The target was a 3CxxC-type domain-containing protein from leotiomyceta: MSSQRRKPVVERWSLYPRLHDRVARLLKEEGLKFKFYNVDNDINDIDECDTNIMGRFKCHNRGCSSSGWSSKKIAITIRMYPGYKYNARVYHQRCKSCNNLSRPVLDESYAERVTYWIKKWNGVEVERPDISGESNSPHNSQLCEGCKAGHCNGFVDDWEID

We started from this 79-residue minibinder: QPPRLDLAAFGSAEEAAAELMRLFAEAYPELPPDLLAAFVEERLGPGATPRQQRVYREVYKRFFKEQQRRELAEQRRQQ

Modelled complex:
């Protein structure tokens, strides 16, 4: 089985249409039926939110000593469009050792966060998560493509070496 | 005919958008989405100033967001 290894990452953000099935299942619990909008535009959206999700990055530069990192502060812009459509722009990050871009592998927080905002925008009562966690790590905006694009509303990225 | 508003009479684009949306709701309680879209597209053409574009985009967002919210509430009452 072939894999998509060793392709250089040149994009500064990505859409994740393959994660739509999980979002769709969570929204169906509240009677909401939304389609994934596989067009990245910011002209005719009807709501948007900048927030964070979690995941893990790998450095694919073979000359680099970094094996990868985790982040609890991956920038994401969630957008809703007319006709019950949405997408979510997930911003890539750069390796601190070699500055190469990396596309994250996302955990469950993607579907949970996207679903939370779509429910909220559509009048479904949602419990606000009372997350009191504080990060003491400085945010390195030069490595975050969301911050470079003006969509990183604070946070502190926790880079961890596995 | 779409409502008209003197944008220069307002101190901010948000105030102008809110008043224009109120006039739309008053004049057209069941405004078809294609009529609103045509109005907004006409105003967002190449000659629109940044202030006009901001006002009309805000009207567009508010109208569709409210219409979508009303449709979902009605679906829930029927089910």
């Amino acid at each position: 089985m072939s894999s998509q290894r060793r392709k250089p990452v040149v994009e500064r953000w990505s859409l994740y249409p393959r994660l739509h099935d999980r979002v769709a299942r969570l929204l169906k619990e509240e009677g909401l039926k939304f389609k994934f909008y596989n067009v990245d535009n910011d002209i005719n959206d009807i709501d948007e939110c900048d927030t964070n999700i979690m995941g893990r990055f790998k450095c694919h530069n073979r000359g680099c000593s970094s094996s990868g990192w985790s982040s609890k502060k991956i920038a994401i812009t969630i957008r809703m469009y007319p006709g019950y459509k949405y997408n979510a722009r997930v911003y890539h990050q750069r390796c601190k050792s070699c500055n190469n871009l990396s596309r994250p592998v996302l955990d469950e927080s993607y579907a949970e966060r996207v679903t939370y905002w779509i429910k909220k925008w559509n009048g479904v009562e949602v419990e606000r998560p009372d997350i009191s966690g504080e990060s003491n790590s400085p945010h390195n905006s030069q490595l975050c493509e969301g911050c470079k694009a003006g969509h990183c509303n604070g946070f502190v990225d926790d880079w961890e070496i596995d | 005919q779409p409502p008209r508003l003197d944008l220069a009479a307002f101190g901010s684009a948000e105030e102008a958008a809110a008043e224009l949306m109120r006039l739309f709701a008053e004049a057209y309680p069941e405004l078809p989405p294609d009529l609103l879209a045509a109005f907004v597209e006409e105003r967002l053409g190449p000659g629109a100033t940044p202030r006009q574009q901001r006002v009309y985009r805000e009207v567009y967002k508010r109208f569709f967001k409210e219409q979508q919210r009303r449709e979902l509430a009605e679906q829930r009452r029927q089910q």

Every structure and binding outcome here was predicted by modeling the interface, not measured.

The first variant made two swaps, Y60→N + Q68→N, in the starting design, our initial template. Our model estimated that they diminished binding. On the binder's third helix, Y60 had rested against the target's N44, I46 and P82, while Q68 lay against target Y84 and hydrogen-bonded to N122. The variant could not be placed reliably, but the shorter asparagines may have failed to reach those partners.

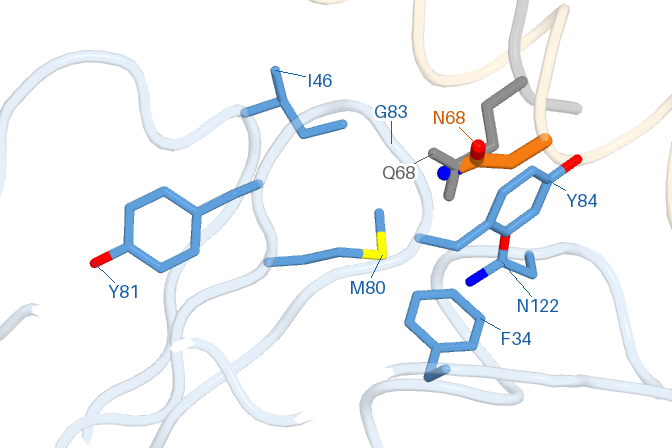
Q68→N is shown near target Y84 and N122, with the old side chain gray, the new one orange and target residues blue. Throughout, dashed lines are the polar contacts of just the one model drawn; the text follows the consensus of the predictions, so the two can differ.

Next came R69→K + E71→P, which, from what the model said, likely diminished binding greatly. Binder R69 had no stable partner then, whereas E71 hydrogen-bonded to target Y84. No dependable complex emerged. Proline cannot make that side-chain bond and tends to break helices, so it was the likelier culprit.

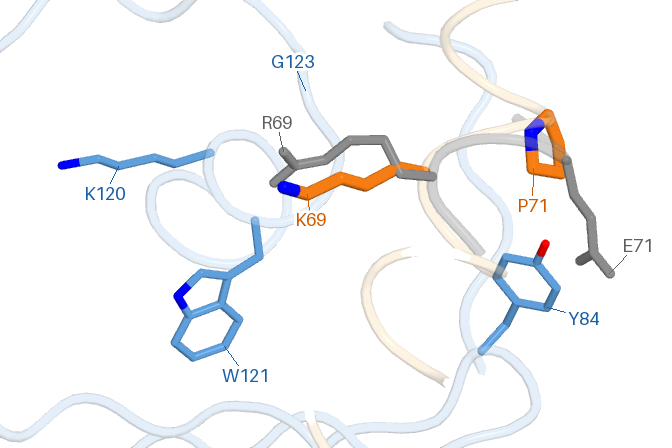
R69→K + E71→P is overlaid on the template's pose, near target Y84, K120 and W121.

In silico, the affinity of the K61→Y + L72→Q variant fell far below the template's. Binder K61 had leaned on target I46, and L72 on target L32, Y84 and N122. Where the replacements sat was uncertain. Polar glutamine may have suited that largely oily patch poorly, or tyrosine may have been too bulky.

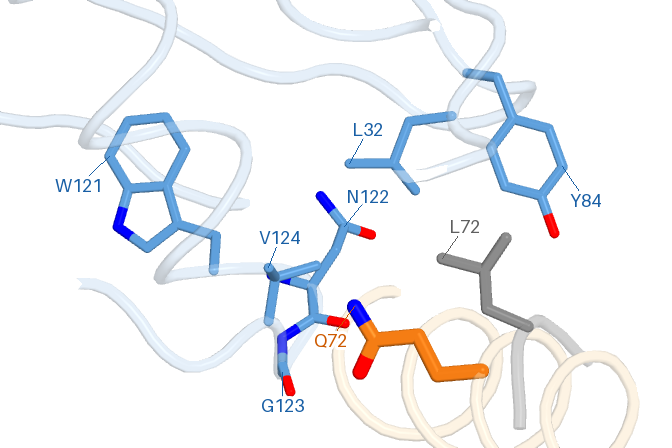
L72→Q is overlaid on the template's pose, near target L32, Y84 and N122.

For K61→N + E71→M, our model estimated a large loss of binding and found no convincing arrangement. Asparagine lacks the long carbon stem that lysine could lay against target I46, and methionine is a poor substitute for glutamate's hydrogen bond to target Y84. Either loss could have mattered.

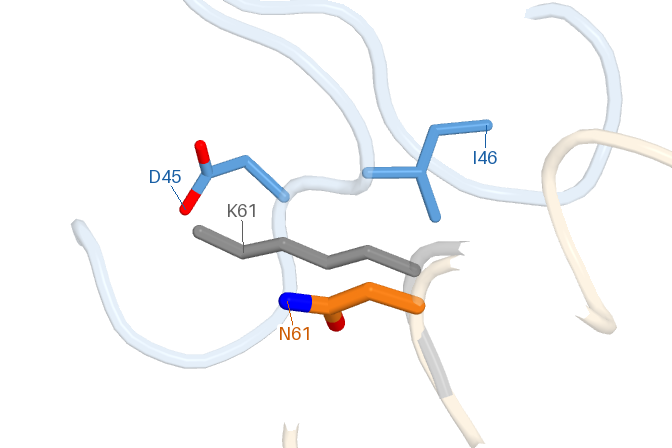
K61→N is shown beside target D45 and I46.

The single swap E42→G, in the binder's second helix, likely weakened binding, according to the model. E42 had no lasting contact with the target and the variant's position was unresolved, so contacts did not explain this. Flexible glycine may have destabilized the helix.

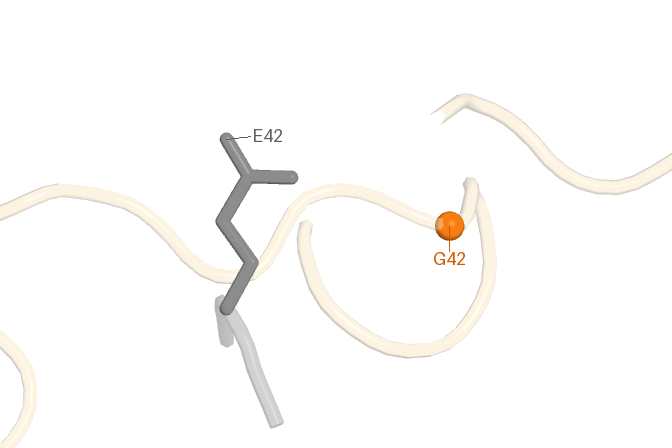
E42→G is overlaid on the template's pose, with no target residue close enough to draw.

With Y60→H + Q68→F, computed affinity declined relative to the template, and the binder had no clear placement. Histidine offered a smaller ring to target N44, I46 and P82. Phenylalanine could not keep glutamine's hydrogen bond to target N122, and its rigid ring may have fitted badly beside target Y84.

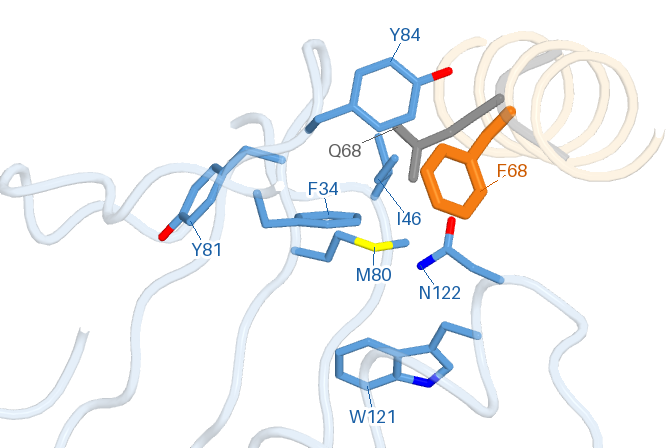
Q68→F is overlaid on the template's pose, among target F34, M80, Y84 and N122.

Our model estimated that F64→W + Q68→N sharply diminished binding. Binder F64 had nestled against target I46 and P82, one helical turn from Q68. Without a trustworthy structure, we could only infer that tryptophan crowded this spot, or that asparagine fell short of target Y84 and N122.

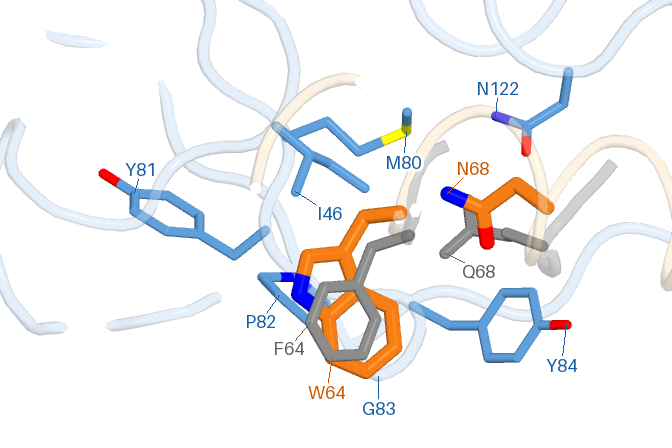
F64→W + Q68→N is overlaid on the template's pose, near target I46, P82, Y84 and N122.

From what the model said, Y60→N + K61→N likely made binding much weaker. Both binder residues had pressed against target I46, and the variant settled into no reliable position. Two short polar side chains probably gave that hydrophobic residue too little cover.

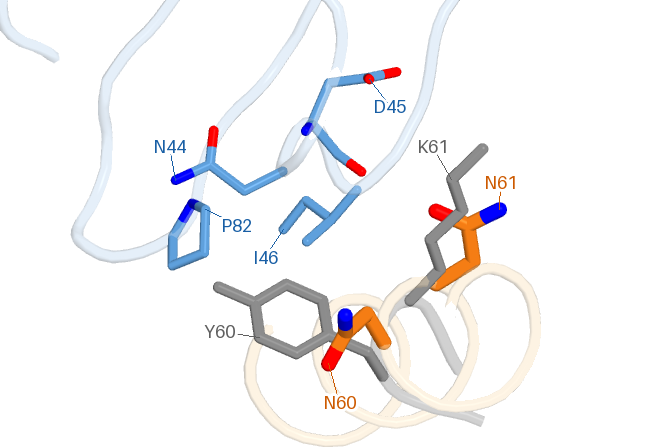
Y60→N + K61→N is overlaid on the template's pose, near target N44, I46 and P82.

In silico, the Q68→M + L72→V variant's affinity improved over the template. At binder position 68, methionine gave up the hydrogen bond to target N122, kept Y84 and reached F34, I46 and M80. A flexible, nonpolar chain plausibly suited that hydrophobic cluster better than an amide. The smaller V72 kept target L32 and N122 but let go of Y84.

Nearby, binder R69 now rested on target N122, and binder R76 gained a salt bridge to target E30 and a hydrogen bond to its backbone. Neither swap could be credited alone, and both went into the new template.

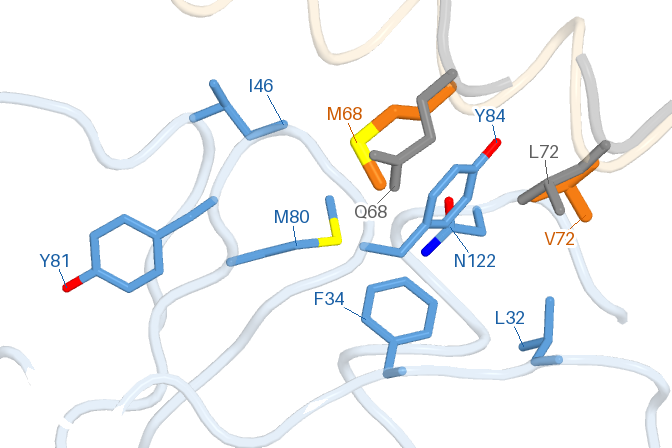
Q68→M + L72→V is shown among target L32, F34, I46, M80, Y84 and N122.

Our model estimated that K61→Y + R69→H greatly diminished binding. In this template, binder R69 touched target N122 and hydrogen-bonded to the backbone of K120 and W121. The new geometry was uncertain, but histidine may have been too short for those bonds, and tyrosine may have fitted target I46 less well than lysine.

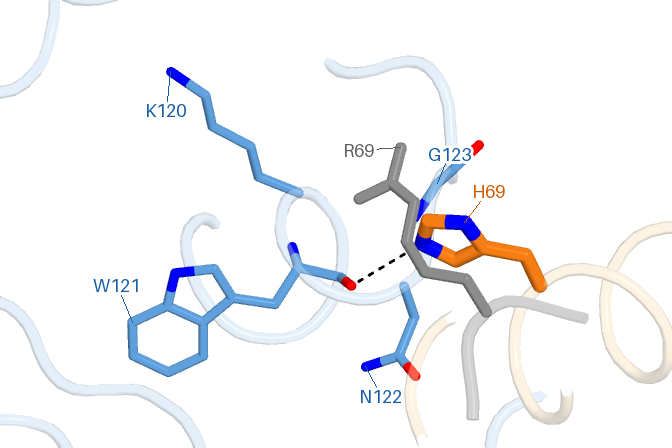
R69→H is shown beside target K120, W121 and N122.

E71→Y + Q75→I, by the model's account, likely cost a great deal of binding. Binder E71 had hydrogen-bonded to target Y84, which binder Q75 only grazed. No credible complex was found; bulkier, greasier side chains may have disrupted this polar contact.

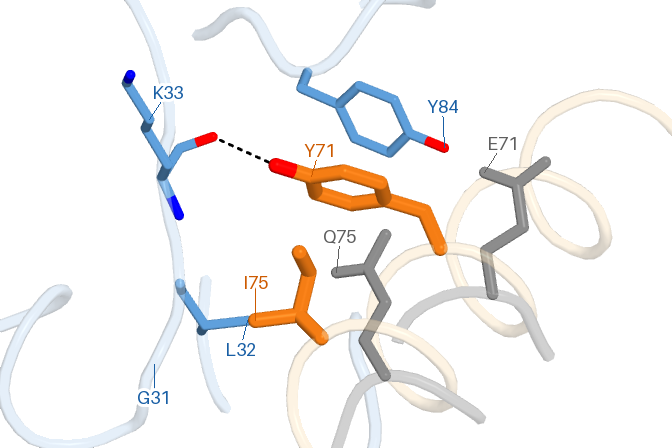
E71→Y + Q75→I is shown near target L32, K33 and Y84.

The R76→Y variant's predicted affinity declined relative to the template. Near the binder's C-terminus, tyrosine kept arginine's contact with target V124 and its hydrogen bond to the E30 backbone. However, the salt bridge to E30 became an ordinary hydrogen bond, and binder Y60 lost its packing against target N44. This suggested that a positive charge opposite E30 was useful.

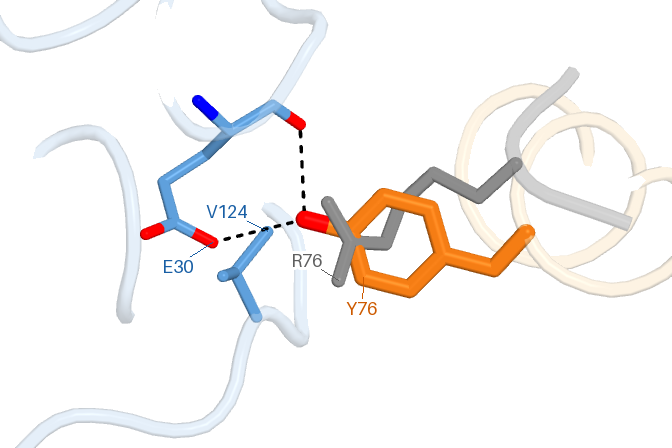
R76→Y is shown with target E30 and V124.

For R69→S + E71→Y, our model estimated a steep drop in binding and could not position the binder with confidence. Serine was probably too short to replace arginine at the backbone of target K120 and W121. Tyrosine may also have disturbed the bond to target Y84, although E71→Y was never tried alone.

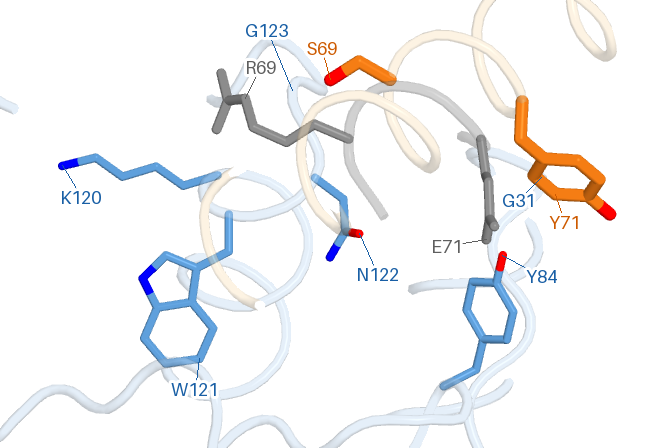
R69→S + E71→Y is shown near target Y84, K120, W121 and N122.

From what the model said, P29→A + F64→Y likely enhanced binding, and this variant became the template. Position 29, in the binder's first helix, had no consistent target contact before or after. Y64 sat against target I46 and P82 as phenylalanine had, while binder Y60 lost touch with P82. The contacts did not explain the gain; alanine may have steadied the fold.

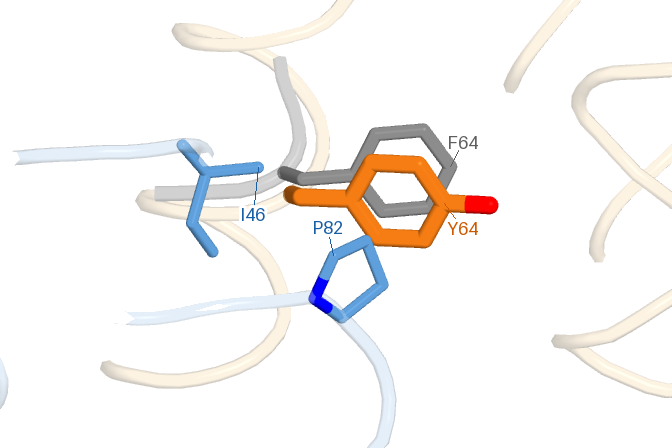
F64→Y is shown against target I46 and P82.

In silico, R69→G lowered affinity relative to the template. Glycine lost the hydrogen bonds to the backbone of target K120 and W121 and merely brushed N122. This swap isolated position 69, supporting a role for arginine's long reach, though glycine could also have loosened the helix.

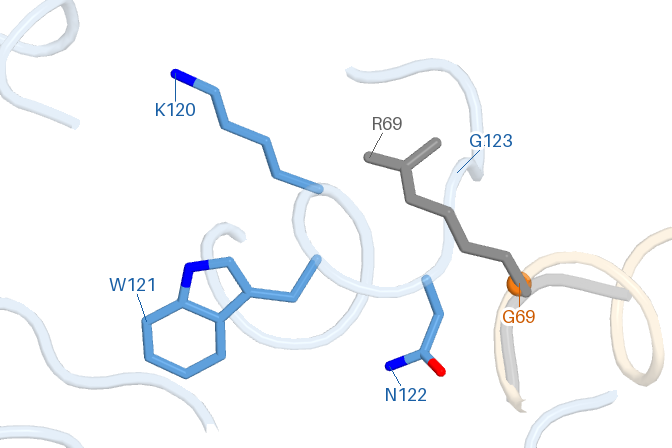
R69→G is shown beside target K120, W121 and N122.

Our model estimated that R51→Q + Y64→F boosted binding, so both swaps were carried forward. Position 51, early in the binder's third helix, had no stable target partner with either residue. The restored F64 still met target I46 and P82, leaving the gain unexplained by contacts. Both rings seemed acceptable there, and the paired swaps could not tell us which was preferable.

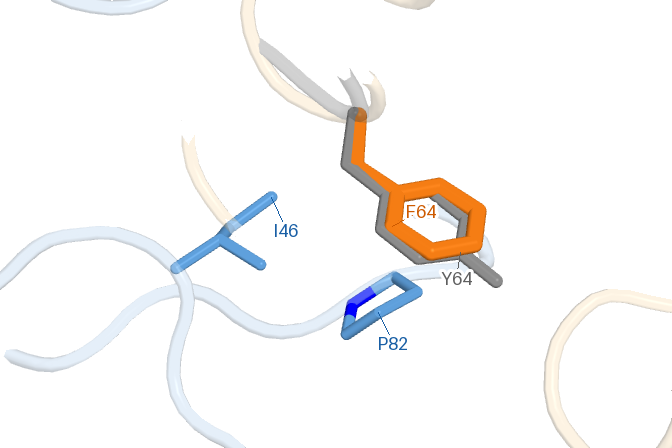
Y64→F is shown against target I46 and P82.

L36→A, the model said, likely enhanced binding, and it joined the template. Neither residue engaged the target persistently from this spot on the binder's second helix. The effect was presumably indirect, perhaps a change in how the helices settled together.

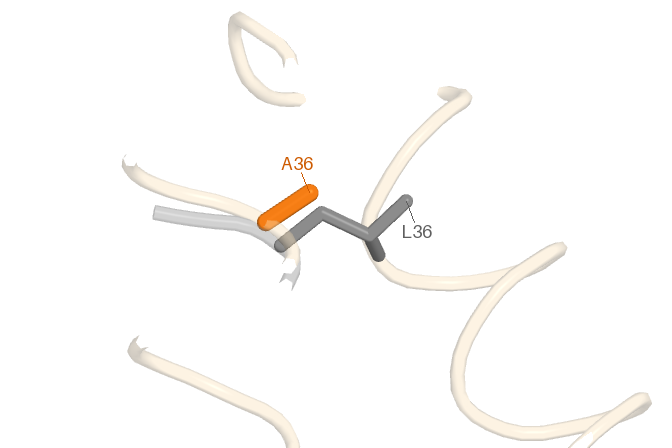
L36→A is shown with no target residue close enough to draw.

In silico, the F64→M + V72→L variant's affinity declined sharply relative to the template. Binder L72 regained target Y84, but M64 held only target I46 and lost P82. Binder P33 also lost target P82, D34 its salt bridge to target K85, and Y60 its hydrogen bond to the backbone of target N44. Removing the ring, enlarging residue 72, or both may have shifted the binder.

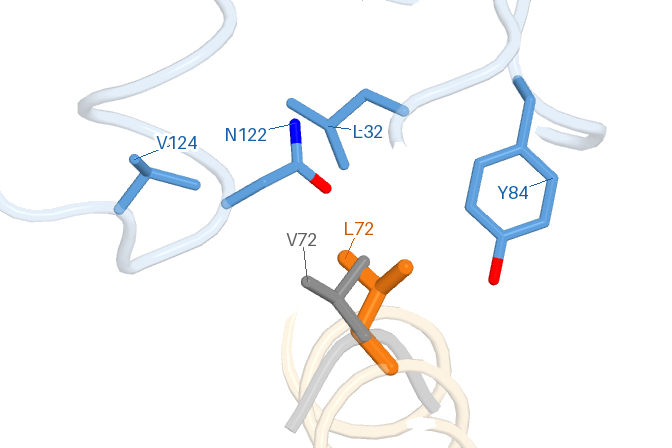
V72→L is shown among target L32, Y84, N122 and V124.

The best design therefore carried P29→A + L36→A + R51→Q + Q68→M + L72→V. It had a confidently modeled interface and was predicted to bind far better than the start.

Its sequence was: QPPRLDLAAFGSAEEAAAELMRLFAEAYAELPPDLAAAFVEERLGPGATPQQQRVYREVYKRFFKEQMRREVAEQRRQQ

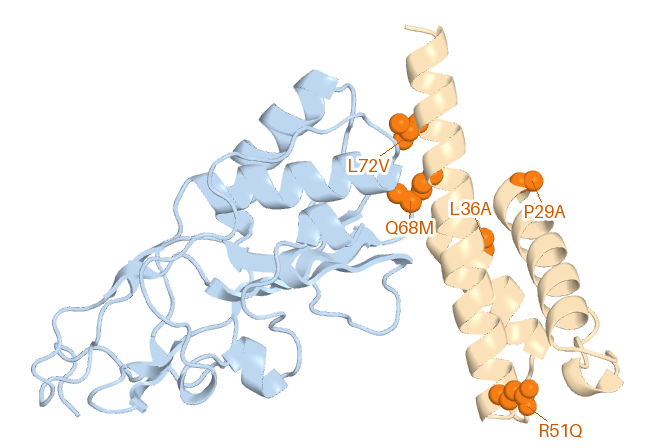
The final complex is shown with the target pale blue, the binder pale orange and the changed side chains as orange spheres.

So what did this target want? The predictions favored a helix with a hydrophobic center: Y60 and a phenylalanine or tyrosine at 64 over target I46 and P82, with the long K61 also against I46. Further along, they favored the pairing of flexible M68, against target F34, M80 and Y84, with compact V72, against target L32 and N122.

Around that center, they favored long, charged side chains. Single swaps supported R69, which bonded to the target's backbone at W121, and R76, opposite target E30. E71, bonded to target Y84, was tested only in pairs. Binder D34, R57 and K65 met target K85, N44 and D47 respectively, and binder P33 lay on target P82 and G83, but none of these was varied.

The predictions disfavored glycine at helical positions 42 and 69 and, with the caution owed to paired swaps, proline at 71, short polar residues at 60, 61 and 68, and tryptophan or methionine at 64. They also rewarded alanine at 36, so positions outside the contact surface deserved attention too.